# Nanobody swaps against GTP cyclohydrolase 1

The target is GTP cyclohydrolase 1 from Bacteroides fragilis.

Target sequence: MLEKEEIISPALEDLKNHYRSIITLLGEDAEREGLLKTPERVAKAMLTLTKGYHMDPHEVLRSAKFQEEYSQMVIVKDIDFFSLCEHHMLPFYGKAHVAYIPNGYITGLSKIARVVDIFSHRLQVQERMTLQIKECIQETLNPLGVMVVVEAKHMCMQMRGVEKQNSVTTTSDFTGAFNQAKTREEFMNLIRQR

Starting nanobody, numbered sequentially along its chain: QVQLQESGGGLVQPGGSLRLSCAASGYISIGAVMNWVRQAPGEGREWVSGIIWNTGKIYYADSVKGRFTIARDNVKNTLYLLMDSLKSDDTAVYYCAREAFELDDDELKVYWGQGTQVTVSS

Computed backbone of the complex, before any changes:
């Protein structure tokens, strides 16, 4: 059976109708020219921004899993991401830094970045995103250790009530060999290079 | 890539019932919309029913409302269509279809199973 690139369910149209209702309930005229296409644009944008729900990050890592004796720290730093905070559905964005110490298996470097993309394209909390990235890598590659650092600005703090425009929130999580402070210090020094 | 395999089709008399199954290989996409689509001989495809996999939100075509029931089993990775009060114009090949987003393309795409034949005749 050939794959077809068409939307077949009413789910997208249902989503458009909900956004049309939101516009009206906010007090705007959903039929004015500037807003006529907005329900469609927002519905499609939201599907793009939450597309990580359609993907299995474990399979992404497995697809490029290679048996290899390399045993030193592998670091992928400065991975740009955008995500939606589940509290208000407003953006938070920044950089993720990921390291693992292989234990017989490595994965493609681009797959690490794609795992970050998958988890960030969901309704998220920064702390949970950090945990999920770490757990996915640990479970799939069974490395000697994993460490994940996420640095982000939160637009809910910038746009709602708090208005802390330059604040950066940092979260980290780790396993295994990274329980040793010296190992964590090595990683932190490498991601802070200027 | 998830593979889809339908089963449960067959020959049944009008007023009868059938239960279709669609087994998915691999992990279930939590954001996917899983669908039943049918195609009668010489006709275009007709969307029948869909369910948002993780949340269980259900949609039916008007032509099957009250007669067909869609269900899923997250543990078995299986989609079901329970068809009651079957009519001769329900005769078609029934396809399982997964509607999911591709990260690289930024597009919803549809992945089809092989289909199972349902024939309603006396």
């Amino acid at each position: 059976m050939l794959e077809k690139e068409e939307i077949i369910s009413p789910a997208l149209e249902d989503l458009k109708n909900h956004y049309r209702s939101i516009i009206t309930l906010l007090g705007e005229d959903a039929e004015r020219e500037g807003l006529l296409k907005t329900p469609e644009r927002v519905a499609k944008a939201m599907l793009t921004l939450t597309k990580g729900y359609h993907m299995d990050p474990h399979e992404v890592l497995r697809s490029a899993k290679f048996q290899e004796e390399y045993s030193q720290m592998v670091i992928v730093k400065d991975i740009d991401f955008f995500s939606l905070c589940e509290h208000h559905m407003l953006p938070f964005y920044g950089k993720a830094h990921v390291a693992y110490i292989p234990n017989g298996y490595i994965t493609g470097l681009s797959k690490i970045a794609r795992v970050v993309d998958i988890f960030s394209h969901r309704l998220q909390v920064q702390e949970r995103m950090t945990l999920q990235i770490k757990e996915c890598i640990q479970e799939t590659l069974n490395p000697l250790g994993v460490m994940v650092v996420v640095e982000a600005k939160h637009m809910c703090m910038q746009m709602r009530g708090v208005e802390k425009q330059n604040s950066v929130t940092t979260t980290s999580d780790f396993t295994g060999a990274f329980n040793q402070a010296k190992t964590r210090e090595e990683f932190m020094n490498l991601i802070r290079q200027r | 890539q998830v593979q889809l395999q339908e089963s449960g089709g067959g020959l049944v008399q009008p007023g009868g019932s059938l239960r279709l199954s669609c087994a998915a290989s691999g992990y279930i996409s939590i954001g996917a919309v899983m669908n039943w689509v049918r195609q009668a001989p010489g006709e275009g495809r007709e969307w029948v029913s869909g369910i948002i996999w993780n949340t269980g939100k259900i949609y039916y075509a008007d032509s099957v409302k009250g007669r067909f029931t869609i269900a899923r089993d997250n543990v078995k990775n299986t989609l079901y269509l329970l068809m009651d009060s079957l009519k001769s114009d329900d005769t078609a090949v029934y396809y399982c279809a997964r509607e999911a987003f591709e990260l690289d393309d930024d597009e919803l795409k549809v992945y089809w199973g092989q289909g199972t034949q349902v024939t309603v005749s006396s």

Every structure and every change in binding described here comes from computer prediction, and none has been measured at the bench.

## CDR3 and CDR1 around target Lys51 to Met55

Design 1 makes the swap L103F in CDR3 of the starting nanobody, and computed binding goes up. Leu103 lies against target Lys51, Met55 and Arg114, with a backbone hydrogen bond to Lys51. Phe103 keeps all of these and also reaches target Asp117 and Ile118, so the larger ring probably covers this helical surface more fully. This design becomes the current lead.

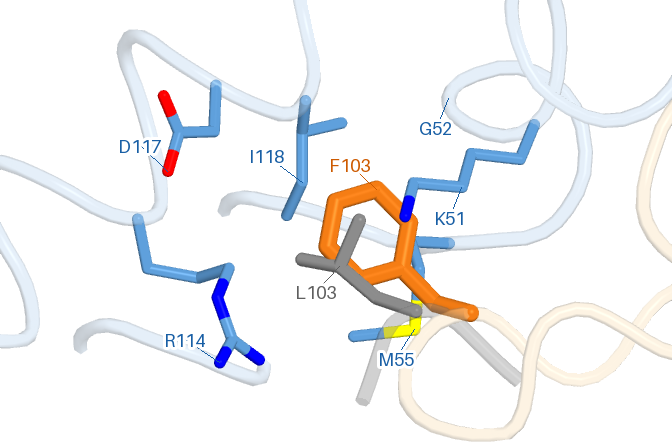
The L103F swap, with the old side chain in gray, the new one in orange, and target Lys51, Met55, Arg114, Asp117 and Ile118 in blue. Each close-up shows one of several predicted models, with close polar atoms joined by dashes; some don't hold up in repeat predictions, and the text doesn't count them.

Design 2 pairs I30L in CDR1 with the reversal F103L, and the pair is predicted to be neutral. Leu30 holds target Tyr53 as Ile30 does, by packing and a bond between backbones. Leu103, however, only grazes target Met55. The contacts do not explain why giving up the ring costs so little here, and any compensation by Leu30 is untested. The current lead stays.

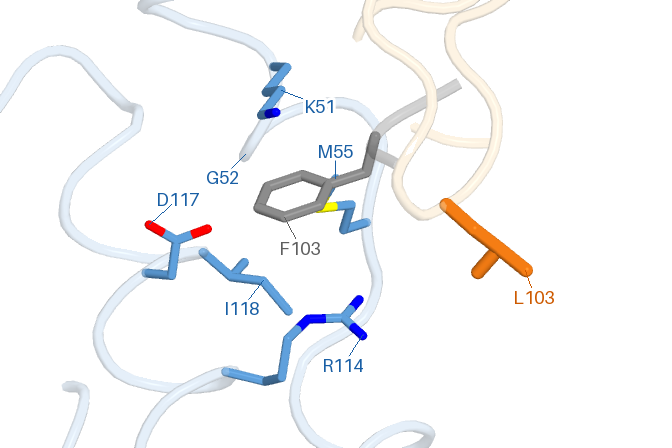
The F103L swap beside target Lys51, Met55, Arg114, Asp117 and Ile118.

Design 3 introduces G31Y and N35H, both in CDR1, and is a far poorer predicted binder. In the current lead, Gly31 sits lightly against target Tyr53 and His54, while Asn35 meets target Ile8. The variant cannot be placed on the target with confidence, so its contacts are unknown. The bulkier side chains may not fit, but neither swap can be blamed separately. Both are dropped.

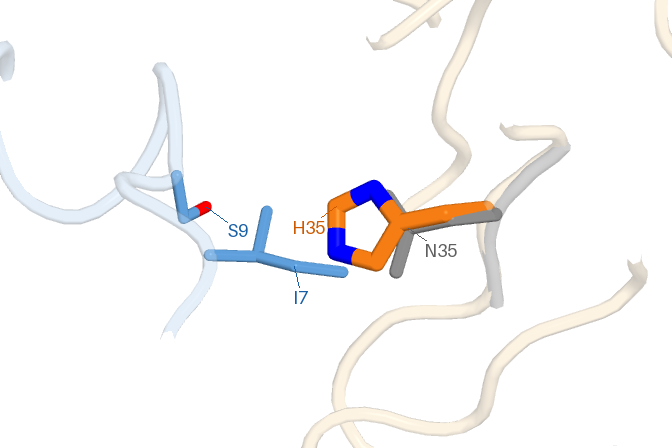
The N35H swap near target Ile7 and Ser9, with the old binder laid onto the new pose.

Design 4 tries F101I in CDR3, and computed binding is about unchanged. Ile101 gives up the ring's contact with target Thr48 but still meets target Leu47, Lys51 and His54, and keeps the backbone hydrogen bond to His54. Binder Asp106 now touches that threonine instead. An aromatic ring seems dispensable at position 101, though the swap is not adopted.

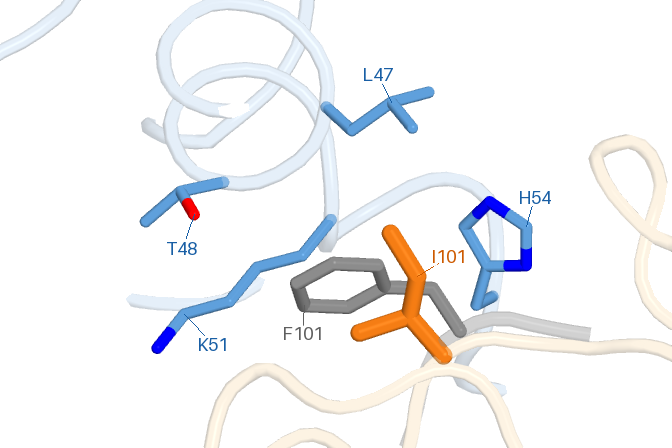
The F101I swap among target Leu47, Thr48, Lys51 and His54.

Design 5 combines S29A in CDR1 with F101L and is superior by the score. Ala29 loses the serine's hydrogen bond to target His54 but stays against that residue. Leu101 retains target Leu47, Lys51 and His54 while letting go of Thr48. No new contact accounts for the gain. Compact nonpolar groups may simply sit better around the histidine, but the two effects cannot be separated. Both swaps join Phe103 in the current lead.

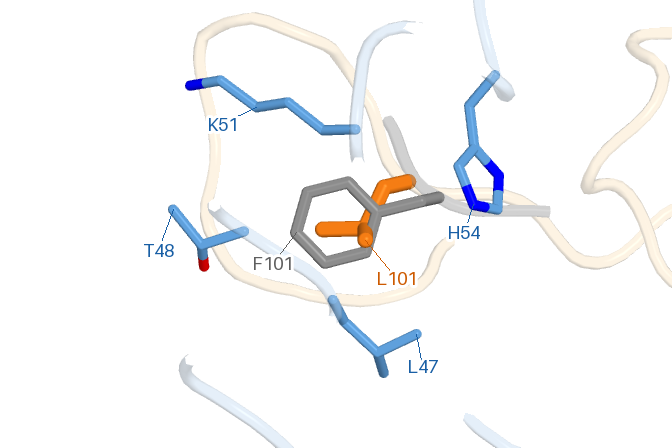
The F101L swap among target Leu47, Thr48, Lys51 and His54.

## Along CDR3, toward the target's N-terminal segment

Design 6 carries A100N and L108R in CDR3, a combination predicted to be deleterious. Position 100 only brushes target His54 as either residue. Leu108 rests on target Ile7, whereas Arg108 finds no lasting partner. The nanobody also shifts, and its Leu101 and Phe103 lose their backbone hydrogen bonds to target His54 and Lys51, respectively. A charged side chain is plausibly a poor match for the isoleucine, although A100N may contribute too. Neither swap is kept.

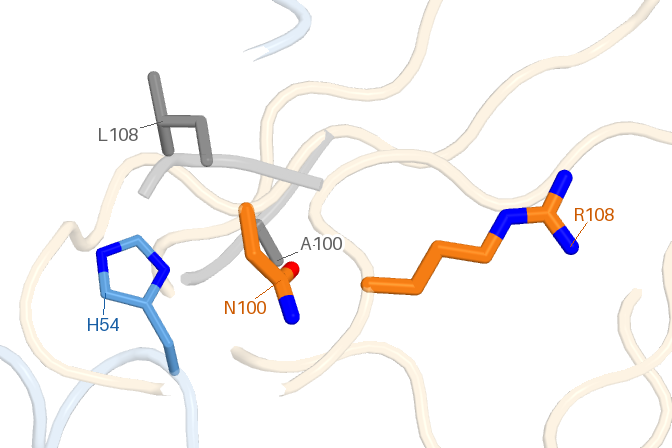
The L108R and A100N swaps with target His54, the old binder laid onto the new pose.

Design 7 joins I58T in CDR2 to the reversal L101F, and computed binding goes down. Position 58 has no stable contact with the target before or after, and Phe101 has the same partners as Leu101. Elsewhere, binder Asp104 loses its salt bridge to target Arg114, and binder Trp112 leaves target Ile8. The result fits a preference for leucine over phenylalanine at 101, but an indirect effect of Thr58 is also possible. The current lead is unchanged.

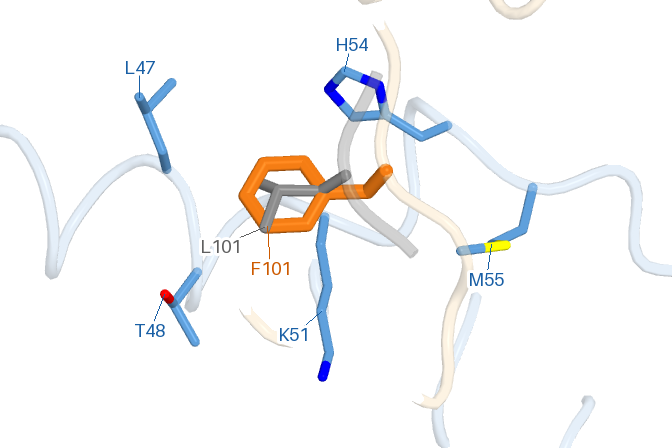
The L101F swap beside target Leu47, Thr48, Lys51, His54 and Met55.

Design 8 makes the neighboring CDR3 swaps F103Y and D104E, and it is level with the current lead by the score. Tyr103 adds a hydrogen bond to target Asp117 but loses packing against target Lys51 and Ile118. Glu104 preserves the salt bridge to target Arg114. The polar gain may offset the lost packing, and the longer acid appears to be tolerated. The swaps are not carried forward.

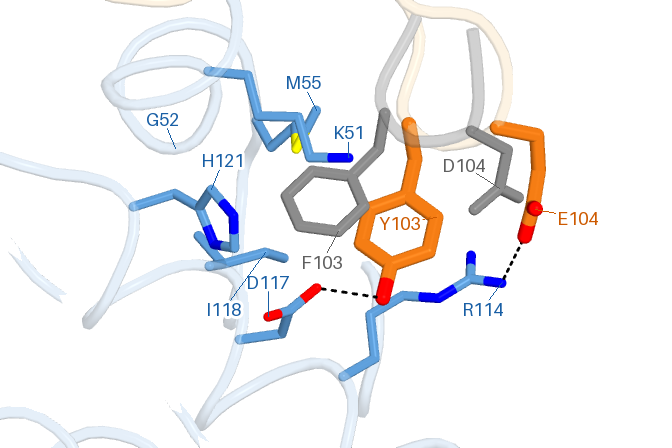
The F103Y and D104E swaps near target Lys51, Met55, Arg114, Asp117 and Ile118.

Design 9, with the single CDR3 swap K109I, is a poorer predicted binder. Lys109 has no persistent partner in the current lead, while Ile109 lies against target Lys4. Despite this added contact, binder Trp47 loses target Ile8 and binder Leu101 loses target Leu47. The lysine forms a salt bridge with target Glu5 in the starting model and in design 8, so its charge may suit this acid-rich stretch even without a fixed pairing. Lys109 stays.

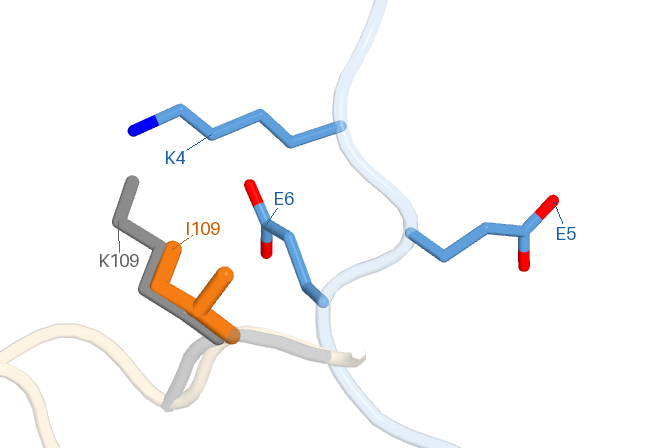
The K109I swap next to target Lys4, Glu5 and Glu6.

## CDR1 and CDR3 at target Thr48 to His54

Design 10 brings together G31A in CDR1 and D106N in CDR3, and the pair is predicted to be beneficial. Ala31 keeps the backbone hydrogen bond to target Tyr53 and adds packing against both Tyr53 and His54. Asn106 stays against target Thr48, like the aspartate, and gains a hydrogen bond to target Lys51. Binder Val33 also comes to touch target Ser9. These small additions may tighten the fit, though neither swap can be credited alone. Both enter the current lead.

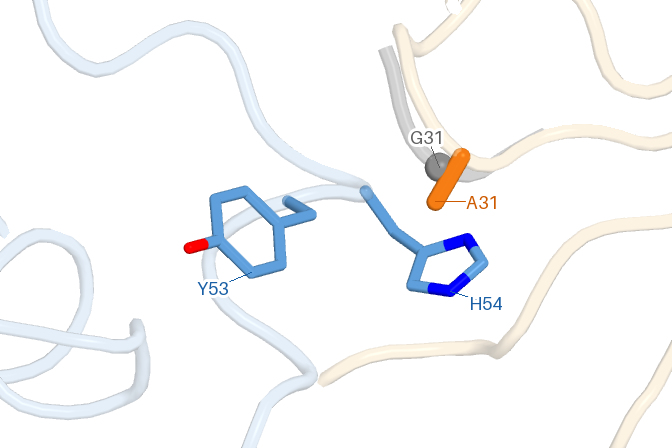
The G31A swap beside target Tyr53 and His54.

## The contacts with target Ile8 to Asp14

Design 11 makes the CDR2 swap Y59S, and computed binding goes down sharply. Tyr59 spreads across target Pro10, Ala11 and Asp14 and hydrogen bonds to the aspartate. Ser59 scarcely reaches the proline, and binder Val33 and Trp47 lose their contacts with target Ser9 and Ile8, respectively. Serine retains a hydroxyl but apparently lacks the reach and flat surface that this helix calls for. Tyr59 is retained.

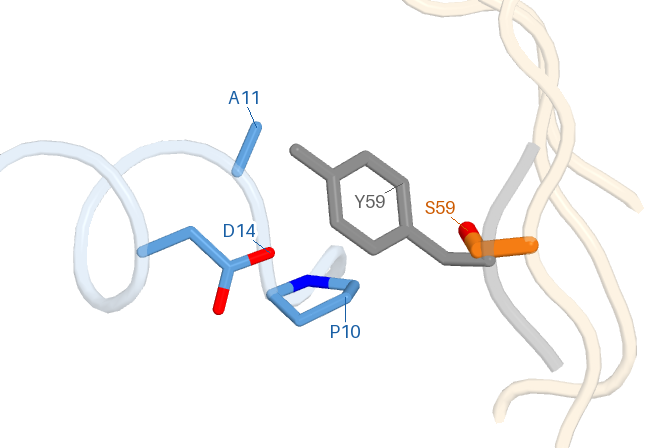
The Y59S swap facing target Pro10, Ala11 and Asp14.

Design 12 has Y27K in CDR1 and E99V in CDR3, and it is inferior by the score. Tyr27 leans on target Met55 and Asp56, while Lys27 settles on nothing. Glu99 hydrogen bonds to the backbone of target Ile8 and Ser9 and to the serine's side chain, which the short, nonpolar side chain of Val99 cannot do. Binder Asn35 picks up a bond to the backbone of target Ile8, but binder Ile30 loses its bond to target Tyr53. Either swap could explain the decline, and both are discarded.

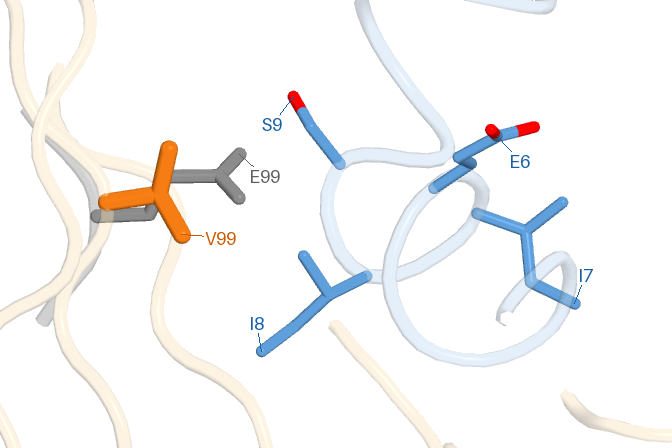
The E99V swap along target Glu6, Ile7, Ile8 and Ser9.

## Side chains facing target Leu47 to His54

Design 13 couples I30R in CDR1 with the reversal N106D, and computed binding holds about steady. Arg30 keeps the backbone bond to target Tyr53 but no longer packs against it. Asp106 remains on target Thr48 and exchanges the hydrogen bond to target Lys51 for a salt bridge. Either an amide or an acid seems able to serve that lysine, although opposing effects of the two swaps could be cancelling. The current lead stands.

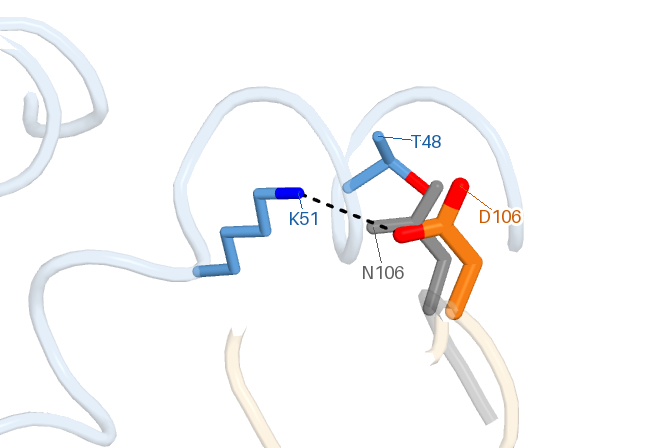
The N106D swap beside target Thr48 and Lys51.

Design 14 tests the reversal A31G alone, which is predicted to be neutral. Gly31 keeps the backbone bond to target Tyr53 and gives up the packing against Tyr53 and His54. With Asn106 present, the methyl group appears to matter little, so it does not by itself explain design 10. Ala31 remains in the current lead.

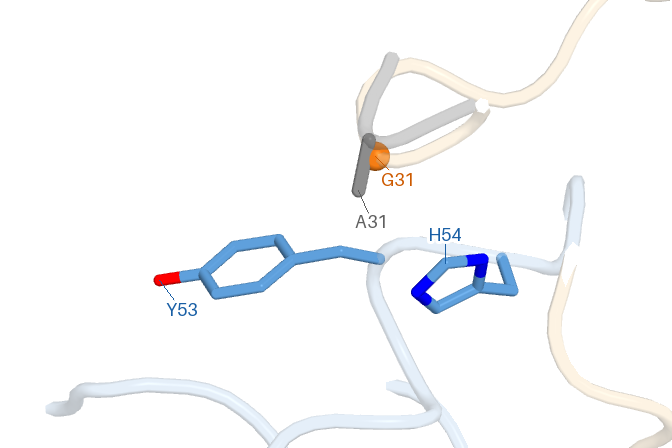
The A31G swap beside target Tyr53 and His54.

Design 15 makes the CDR3 swap L101I and is about as good a predicted binder as the current lead. Ile101 loses contact with target Lys51 but keeps target Leu47 and His54, including the backbone hydrogen bond. The site seems to accept either branching pattern. Leu101 is kept.

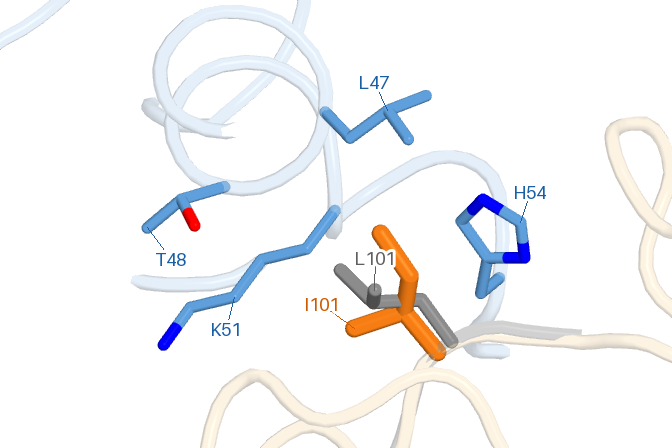
The L101I swap among target Leu47, Thr48, Lys51 and His54.

## The whole interface

The best design overall is design 10, which carries S29A, G31A, F101L, L103F and D106N. It is a far better predicted binder than the starting nanobody, and its interface is modelled with confidence.

Final sequence: QVQLQESGGGLVQPGGSLRLSCAASGYIAIAAVMNWVRQAPGEGREWVSGIIWNTGKIYYADSVKGRFTIARDNVKNTLYLLMDSLKSDDTAVYYCAREALEFDDNELKVYWGQGTQVTVSS

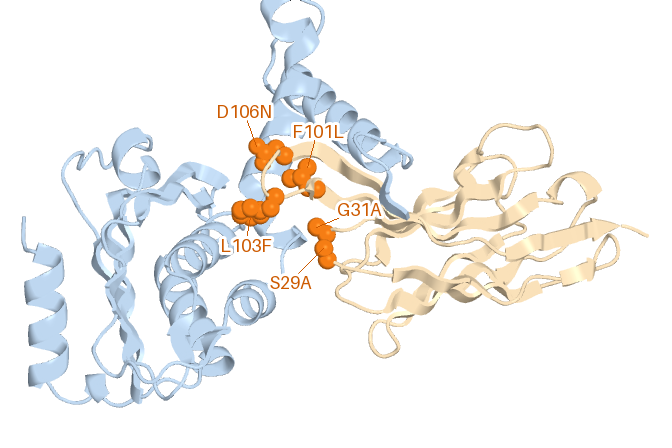
The final complex, with the target in pale blue, the binder in pale orange, and side chains that differ from the start as orange spheres.

The predictions favor a binder that holds both the target's N-terminal segment and the surface formed by its residues 47 to 56 and 114 to 118. On the N-terminal side, the clearest preference is for binder Tyr59, whose ring and hydroxyl meet target Pro10, Ala11 and Asp14. Lysine is favored over isoleucine at binder position 109. Paired swaps suggest, less firmly, keeping binder Glu99 for its hydrogen bonds to target Ile8 and Ser9, and a nonpolar Leu108 against target Ile7.

On the other surface, the predictions favor an aromatic ring at binder position 103, although its advantage over leucine is not seen when the leucine comes with I30L. Binder position 101 suits leucine or isoleucine, 104 an acid facing target Arg114, and 106 an amide or acid facing target Lys51. In CDR1, the favored pattern is small residues at 29 and 31, with backbone bonds from 30 and 31 to target Tyr53, while the side chain at 30 appears free to vary.

The changes most strongly disfavored are shortening Tyr59 to serine and enlarging binder positions 31 and 35 together. The predictions also weigh against K109I and the pairs A100N with L108R, I58T with L101F, and Y27K with E99V.